The target is a Gfo/Idh/MocA-like oxidoreductase N-terminal domain-containing protein from Bacillota.

Target sequence: MINFGIIGAGNIANRFADSLSHFKDANLYAVACRGIEKAAAFQRKHPCQLIYDDYDELLSNKDIDIVYIAVPHGFHYLWISKALKKGKAVLCEKPATLNAEQMKSAK

Starting nanobody, numbered sequentially along the chain: QVQLQESGGGLVQAGGSLRLSCKASGITSNIIIVTWYRQAPGKERELVALILGNVFTGTVDSVKGRFTISRDNVQNTVYLEMNNLKPEDTAVYYCNAFDGSSPDDYWGQGTQVTVSS

Co-folded model of the target and the binder:
Amino acid sequence: MINFGIIGAGNIANRFADSLSHFKDANLYAVACRGIEKAAAFQRKHPCQLIYDDYDELLSNKDIDIVYIAVPHGFHYLWISKALKKGKAVLCEKPATLNAEQMKSAK
Amino acid sequence: QVQLQESGGGLVQAGGSLRLSCKASGITSNIIIVTWYRQAPGKERELVALILGNVFTGTVDSVKGRFTISRDNVQNTVYLEMNNLKPEDTAVYYCNAFDGSSPDDYWGQGTQVTVSS
Repeated sequence: MINFGIIGAGNIANRFADSLSHFKDANLYAVACRGIEKAAAFQRKHPCQLIYDDYDELLSNKDIDIVYIAVPHGFHYLWISKALKKGKAVLCEKPATLNAEQMKSAK
Repeated sequence: QVQLQESGGGLVQAGGSLRLSCKASGITSNIIIVTWYRQAPGKERELVALILGNVFTGTVDSVKGRFTISRDNVQNTVYLEMNNLKPEDTAVYYCNAFDGSSPDDYWGQGTQVTVSS
């Protein structure tokens, strides 16, 4: 069982959650949004165990293996770096200014 | 934009193998989610396999252990290895890409797989 977290909620996050629902070995575990009401609305559409309104709290959850990062372009590097430091595998949209090393775990 | 081209379909006997390819061209650096779908005659299109970046692959229960999805980032190609094929696998197979920069998906034209008994 692989546990996924989502940071941010939009069309991409919804498609990602829909895709995960087809696989028994993938679990949408948590979602974090800037407002708890937005996270709750996402949870009603895509059932998951936990919601957060604090991205750092989601990243601190030791049960989350992979994080999809769907934040605005200017914040990608910050949250990718934080997720990698917490030992998460990271999936996110690559802005043109990020390089492959910044997006990969050093393993 | 991204354009997808499937290949590798054909006619095969039950128990045989095929490898489908989905080659991406255009601006492909941000493709995050690549999915294989299939649509059998008279049925709705169904998801078969998914690859998420370099971090996850999955197959649905009906093909688990028989199909494998993989990726070659140098060639911008996603593969679906299909082994121990059954007549029930007969369908048009489509690849779908989602690159995160647009709400719309990219679809290939499809490739026919026919498994005879």

All structures and binding effects described here were computed, not measured.

## Mutant 1: Positions 58 and 103

With Gly58→Ser in CDR2 and Pro103→Ala in CDR3, the nanobody was predicted to bind far better than the starting design. Gly58 had only grazed the target's Phe23, whereas serine packed against it and hydrogen-bonded to Asp25. Framework Val60 also gained contact with Phe23, while position 103 lost a faint contact with Asn11. Serine seemed the likelier contributor, though neither substitution was tested alone. The mutant became the running best.

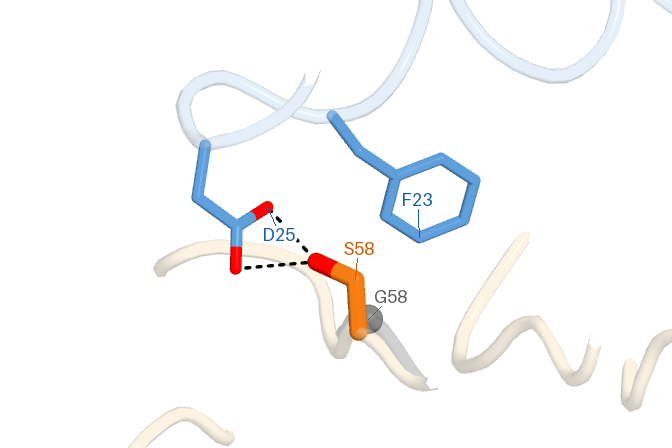
Gly58→Ser beside Phe23 and Asp25, with the old residue in gray, the new in orange and the target's residues in blue. In every panel, a dashed line is a polar contact in that particular model; the discussion ignores those that don't recur across predictions.

## Mutant 2: Positions 56 and 98

Phe56→Leu in CDR2 and Phe98→Gly in CDR3 made binding far less likely, by the model. Phe56 had rested against the target's Ile2, Phe4, Asp25, Ala26 and Ile66, and Phe98 against Ile12 and Arg15. The mutant could not be placed reliably, but removing both rings plausibly sacrificed too much nonpolar packing.

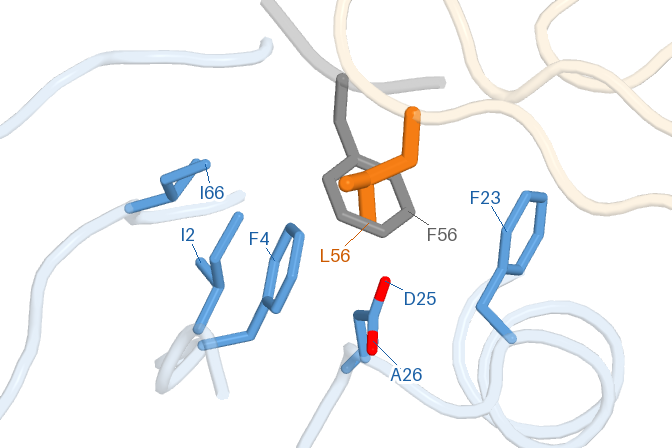
Phe56→Leu with target residues including Ile2, Phe4, Ala26 and Ile66.

## Mutant 3: Position 105

Asp105→Trp in CDR3 was predicted to destabilize the complex greatly. Aspartate had formed a salt bridge with the target's Arg15, and neutral tryptophan merely packed against it. The binder's Asn96 and Ile33 also lost their contacts with Arg15, and Ile32 lost Cys92. The charge pair may have helped organize this whole patch.

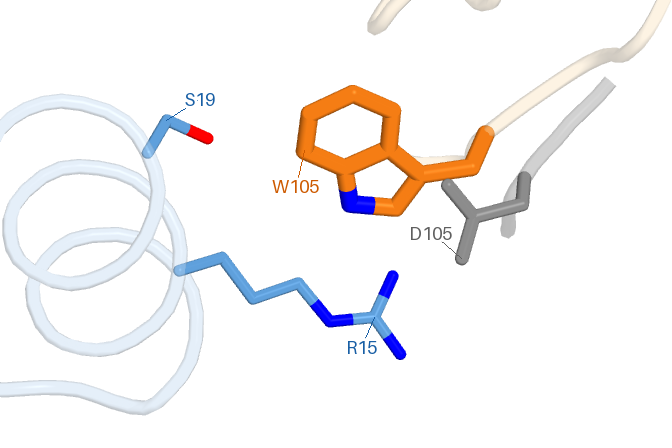
Asp105→Trp with the target's Arg15 and Ser19.

## Mutant 4: Positions 58 and 105

The mutant carrying Ser58→Phe and Asp105→Tyr underperformed badly in silico. Phenylalanine lacked the hydroxyl for bonding to the target's Asp25, and tyrosine lacked the charge for pairing with Arg15. Either loss could have mattered, and the modelled arrangement was too uncertain to reveal new contacts.

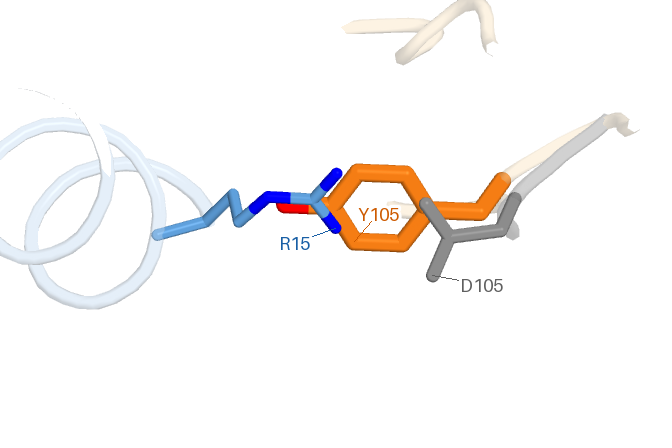
Asp105→Tyr near the target's Arg15, with the mutant laid onto the earlier design's pose.

## Mutant 5: Positions 30 and 33

Two CDR1 substitutions, Asn30→Glu and Ile33→Tyr, gave a design predicted to bind worse. Ile33 had packed against the target's Ile12, Arg15 and Phe16. Tyrosine kept Phe16 and hydrogen-bonded to Ser19, but left the other two. Position 30 remained peripheral, though it now brought a negative charge near the target's Glu93. Either change could have been responsible.

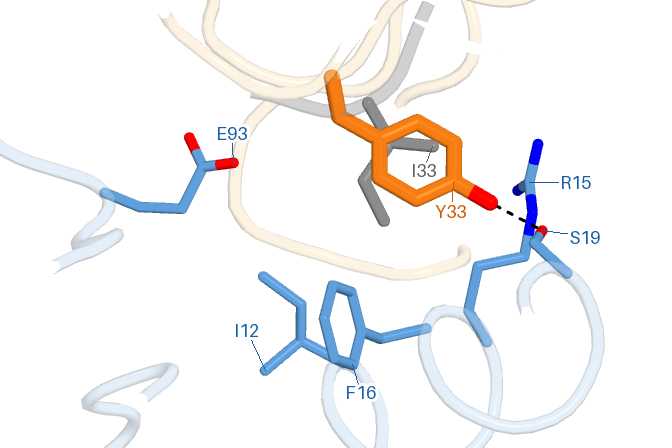
Ile33→Tyr with target residues including Ile12, Arg15, Phe16 and Ser19.

## Mutant 6: Positions 54 and 58

By the model, Asn54→Gly with Ser58→Thr in CDR2 was less likely to bind. Threonine preserved both the packing on the target's Phe23 and the hydrogen bond to Asp25, and position 54 had no lasting contact before or after. The contacts did not explain the result.

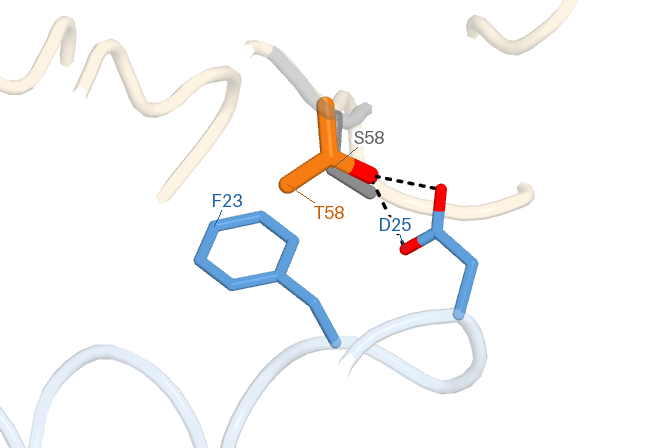
Ser58→Thr beside the target's Phe23 and Asp25.

## Mutant 7: Positions 30 and 96

Combining Asn30→Asp with Asn96→Glu in CDR3 was predicted to destabilize the complex. Glu96 turned a hydrogen bond to the target's Arg15 into a salt bridge, and Asp30 formed a backbone hydrogen bond with Glu93, but the binder's Val60 lost Phe23. Since Asp105 already paired with Arg15, a second acid may have added little while being costly to strip of water.

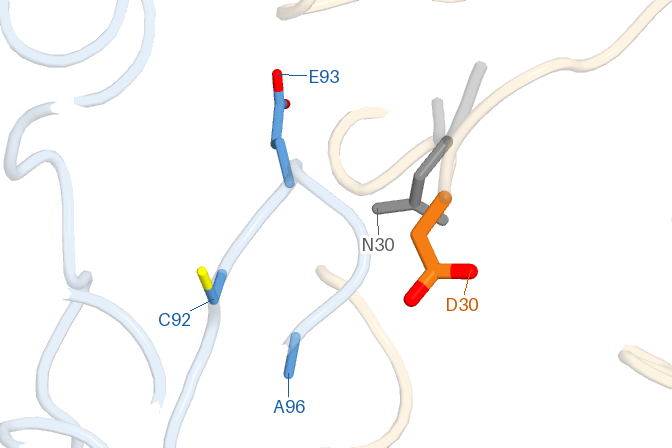
Asn30→Asp near the target's Cys92, Glu93 and Ala96.

## Mutant 8: Position 100

Gly100→Ile in CDR3 underperformed the running best in silico. Glycine had only brushed the target's Ile12 and Glu93. Isoleucine packed against both and against Tyr68, while the binder's Ile33 lost contact with Arg15. The loop may have needed glycine's small size or backbone freedom more than extra packing.

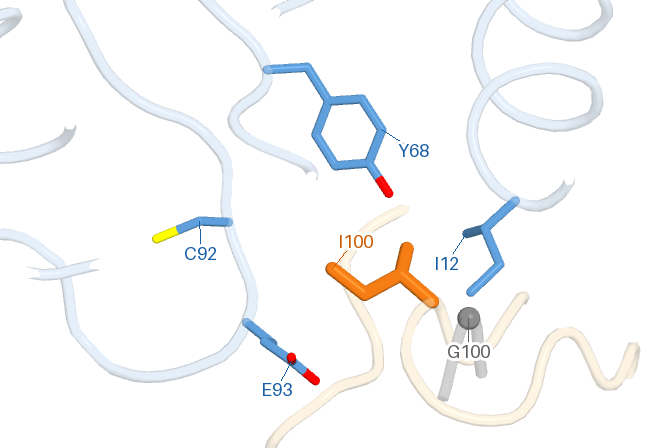
Gly100→Ile with the target's Ile12, Tyr68, Cys92 and Glu93.

## Mutant 9: Position 55

Val55→Leu in CDR2 was predicted to bind better. Valine had packed against the target's Ile66, Ala89 and Leu91, and leucine kept these while also reaching Val90. The longer side chain probably covered these nonpolar strand residues more fully. This mutant took over as the running best.

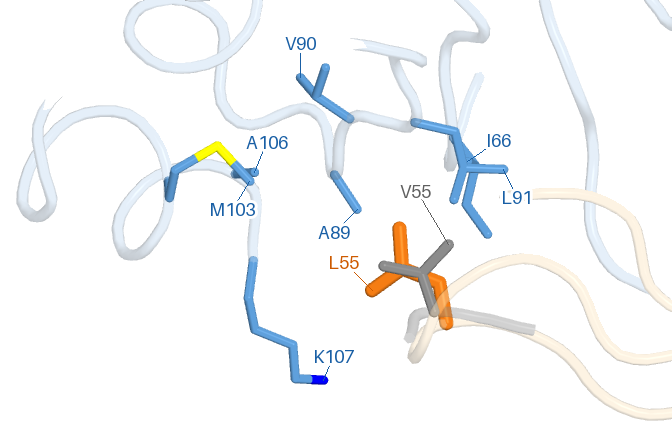
Val55→Leu with target residues including Ile66, Ala89, Val90 and Leu91.

## Mutant 10: Position 33

Ile33→Glu left predicted binding about the same. Packing against the target's Arg15 and Phe16 gave way to a salt bridge with Arg15 and a hydrogen bond to Ser19, and the binder's Leu50 lost contact with Ser19. Polar gains apparently offset nonpolar losses, and the substitution was not kept.

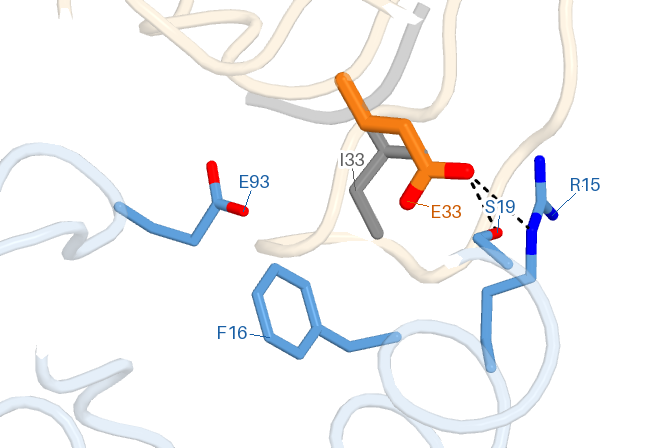
Ile33→Glu with the target's Arg15, Phe16, Ser19 and Glu93.

## Mutant 11: Positions 33 and 104

Together, Ile33→His and Asp104→Arg in CDR3 outperformed the running best in silico. Histidine gave up the target's Phe16 but still packed against Arg15 and hydrogen-bonded to Ser19, as suits a flat, polar ring. The binder's Leu47 gained contact with Phe23, while Leu50 lost Ser19.

Position 104 made no stable contact either way, but its charge reversal could have acted indirectly, so histidine could not take sole credit. Both substitutions were carried forward.

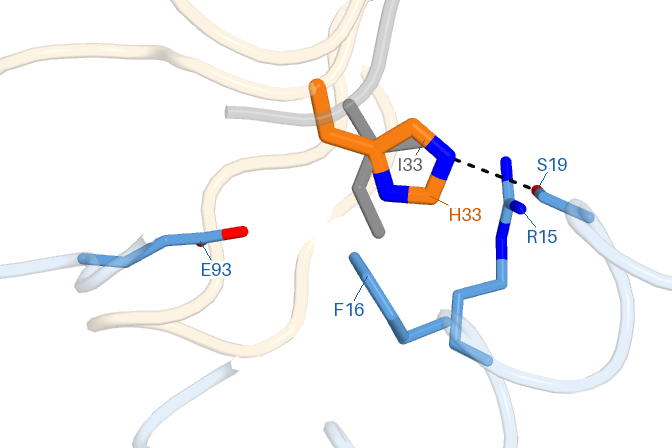
Ile33→His with the target's Arg15, Phe16, Ser19 and Glu93.

## Mutant 12: Positions 30 and 33

The design with Asn30→Gly and His33→Met was about as likely to bind as the running best, by the model. Methionine traded histidine's contacts for packing against the target's Phe16 and Ser19. Position 30 lost its packing on Ala96, while the binder's Ser29 gained a backbone hydrogen bond with Lys94. These exchanges may have balanced out, and neither substitution was kept.

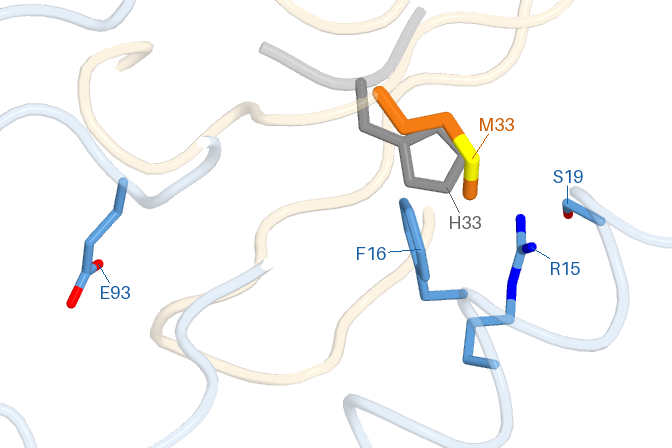
His33→Met with the target's Arg15, Phe16, Ser19 and Glu93.

## Mutant 13: Positions 59 and 100

Thr59→Leu in CDR2 with Gly100→Trp was predicted to bind far worse. Position 59 only skimmed the target's Phe23 in both designs. Tryptophan replaced glycine's backbone hydrogen bond to Glu93 with broad packing from Ile12 and Phe16 across to Tyr68 and Leu91. Meanwhile, the binder's Ile32 lost Leu91 and His33 lost Arg15. As with isoleucine, bulk at position 100 seemed to displace CDR1 contacts, although Leu59 may have contributed to the decline.

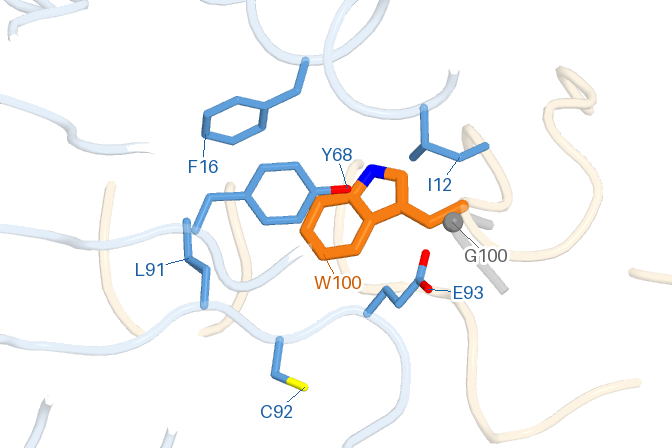
Gly100→Trp with target residues including Ile12, Phe16, Tyr68, Leu91 and Glu93.

## Mutant 14: Positions 28 and 33

The CDR1 pair Thr28→Phe and His33→Val lowered the modelled likelihood of binding. Valine touched only the target's Phe16, giving up Arg15 and Ser19, perhaps because it was too short to span them. Position 28 also lost a faint contact with Ala96, and the two effects were not separated.

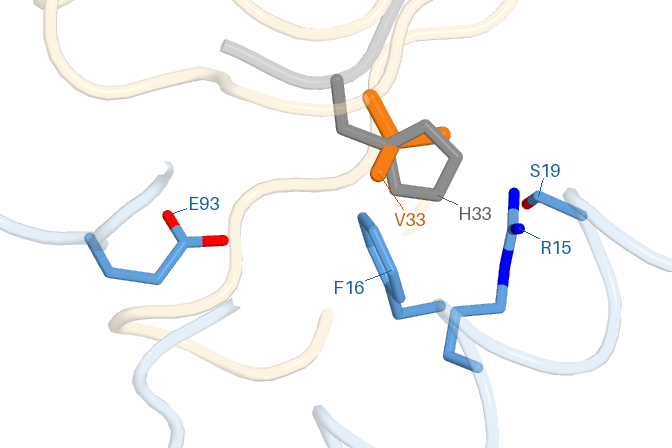
His33→Val with the target's Arg15, Phe16, Ser19 and Glu93.

## Mutant 15: Position 52

Leu52→Met in CDR2 was predicted to destabilize the complex. Leucine had packed against the target's Phe4, Phe16 and Leu91, and methionine failed to retain Phe4. A branched side chain probably filled this hydrophobic site better than a slender, flexible one.

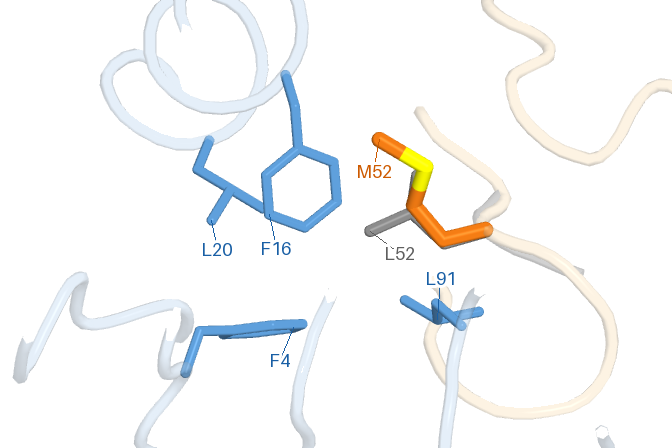
Leu52→Met with the target's Phe4, Phe16, Leu20 and Leu91.

## Mutant 16: Position 28

Thr28→Val performed about the same as the running best in silico. The marginal contact with the target's Ala96 disappeared, as did the packing of the binder's His33 against Arg15. Threonine's hydroxyl appeared dispensable at this peripheral position, but the substitution was not kept.

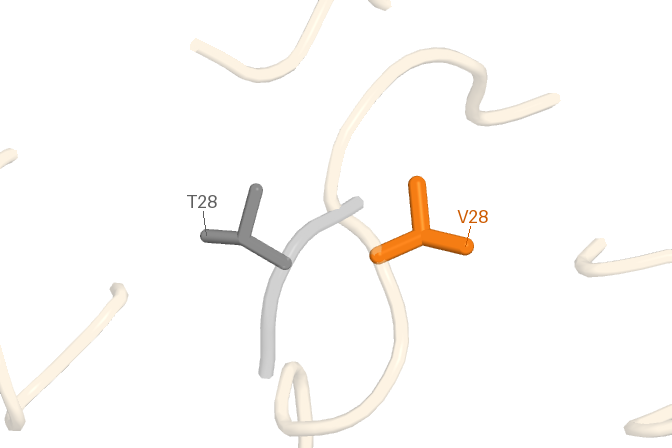
Thr28→Val, with the earlier binder laid onto the new pose and no target residue near enough to draw.

## What this target wants

The best design overall was mutant 11, which carried Ile33→His, Val55→Leu, Gly58→Ser, Pro103→Ala and Asp104→Arg. It was predicted to bind far better than the starting nanobody, with a confidently modelled interface.

Final sequence: QVQLQESGGGLVQAGGSLRLSCKASGITSNIIHVTWYRQAPGKERELVALILGNLFTSTVDSVKGRFTISRDNVQNTVYLEMNNLKPEDTAVYYCNAFDGSSARDYWGQGTQVTVSS

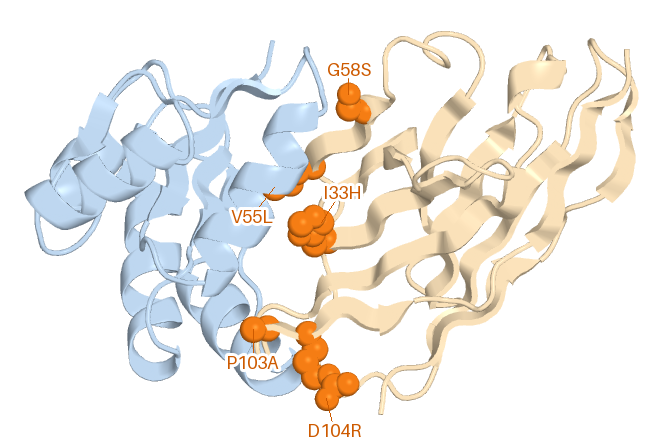
The final complex, with the target in pale blue, the binder in pale orange and side chains that differ from the start as orange spheres.

The predictions favored hydrophobic CDR2 side chains against the target's strands: Leu52 on Phe4 and Leu91, Leu55 on Ile66 and Ala89 through Leu91, and Phe56 on Ile2 and Phe4. At the neighboring target loop, they favored a small hydrogen-bonding residue, Ser58, between Phe23 and Asp25. The binder's Leu47, Leu50 and Val60 also surrounded Phe23, and Asp61 paired with Lys24.

Around the target's Arg15, the predictions favored an acidic Asp105, accompanied by a neutral, polar Asn96 and an aromatic Phe98. Binder position 33 was more tolerant, with histidine, methionine, glutamate and isoleucine all appearing in competitive designs.

The modelled results argued against aromatics at binder position 105, bulk at 100, methionine at 52, and removing the rings at 56 and 98 together. New contacts tended to accompany better predicted binding when the established interface stayed largely intact.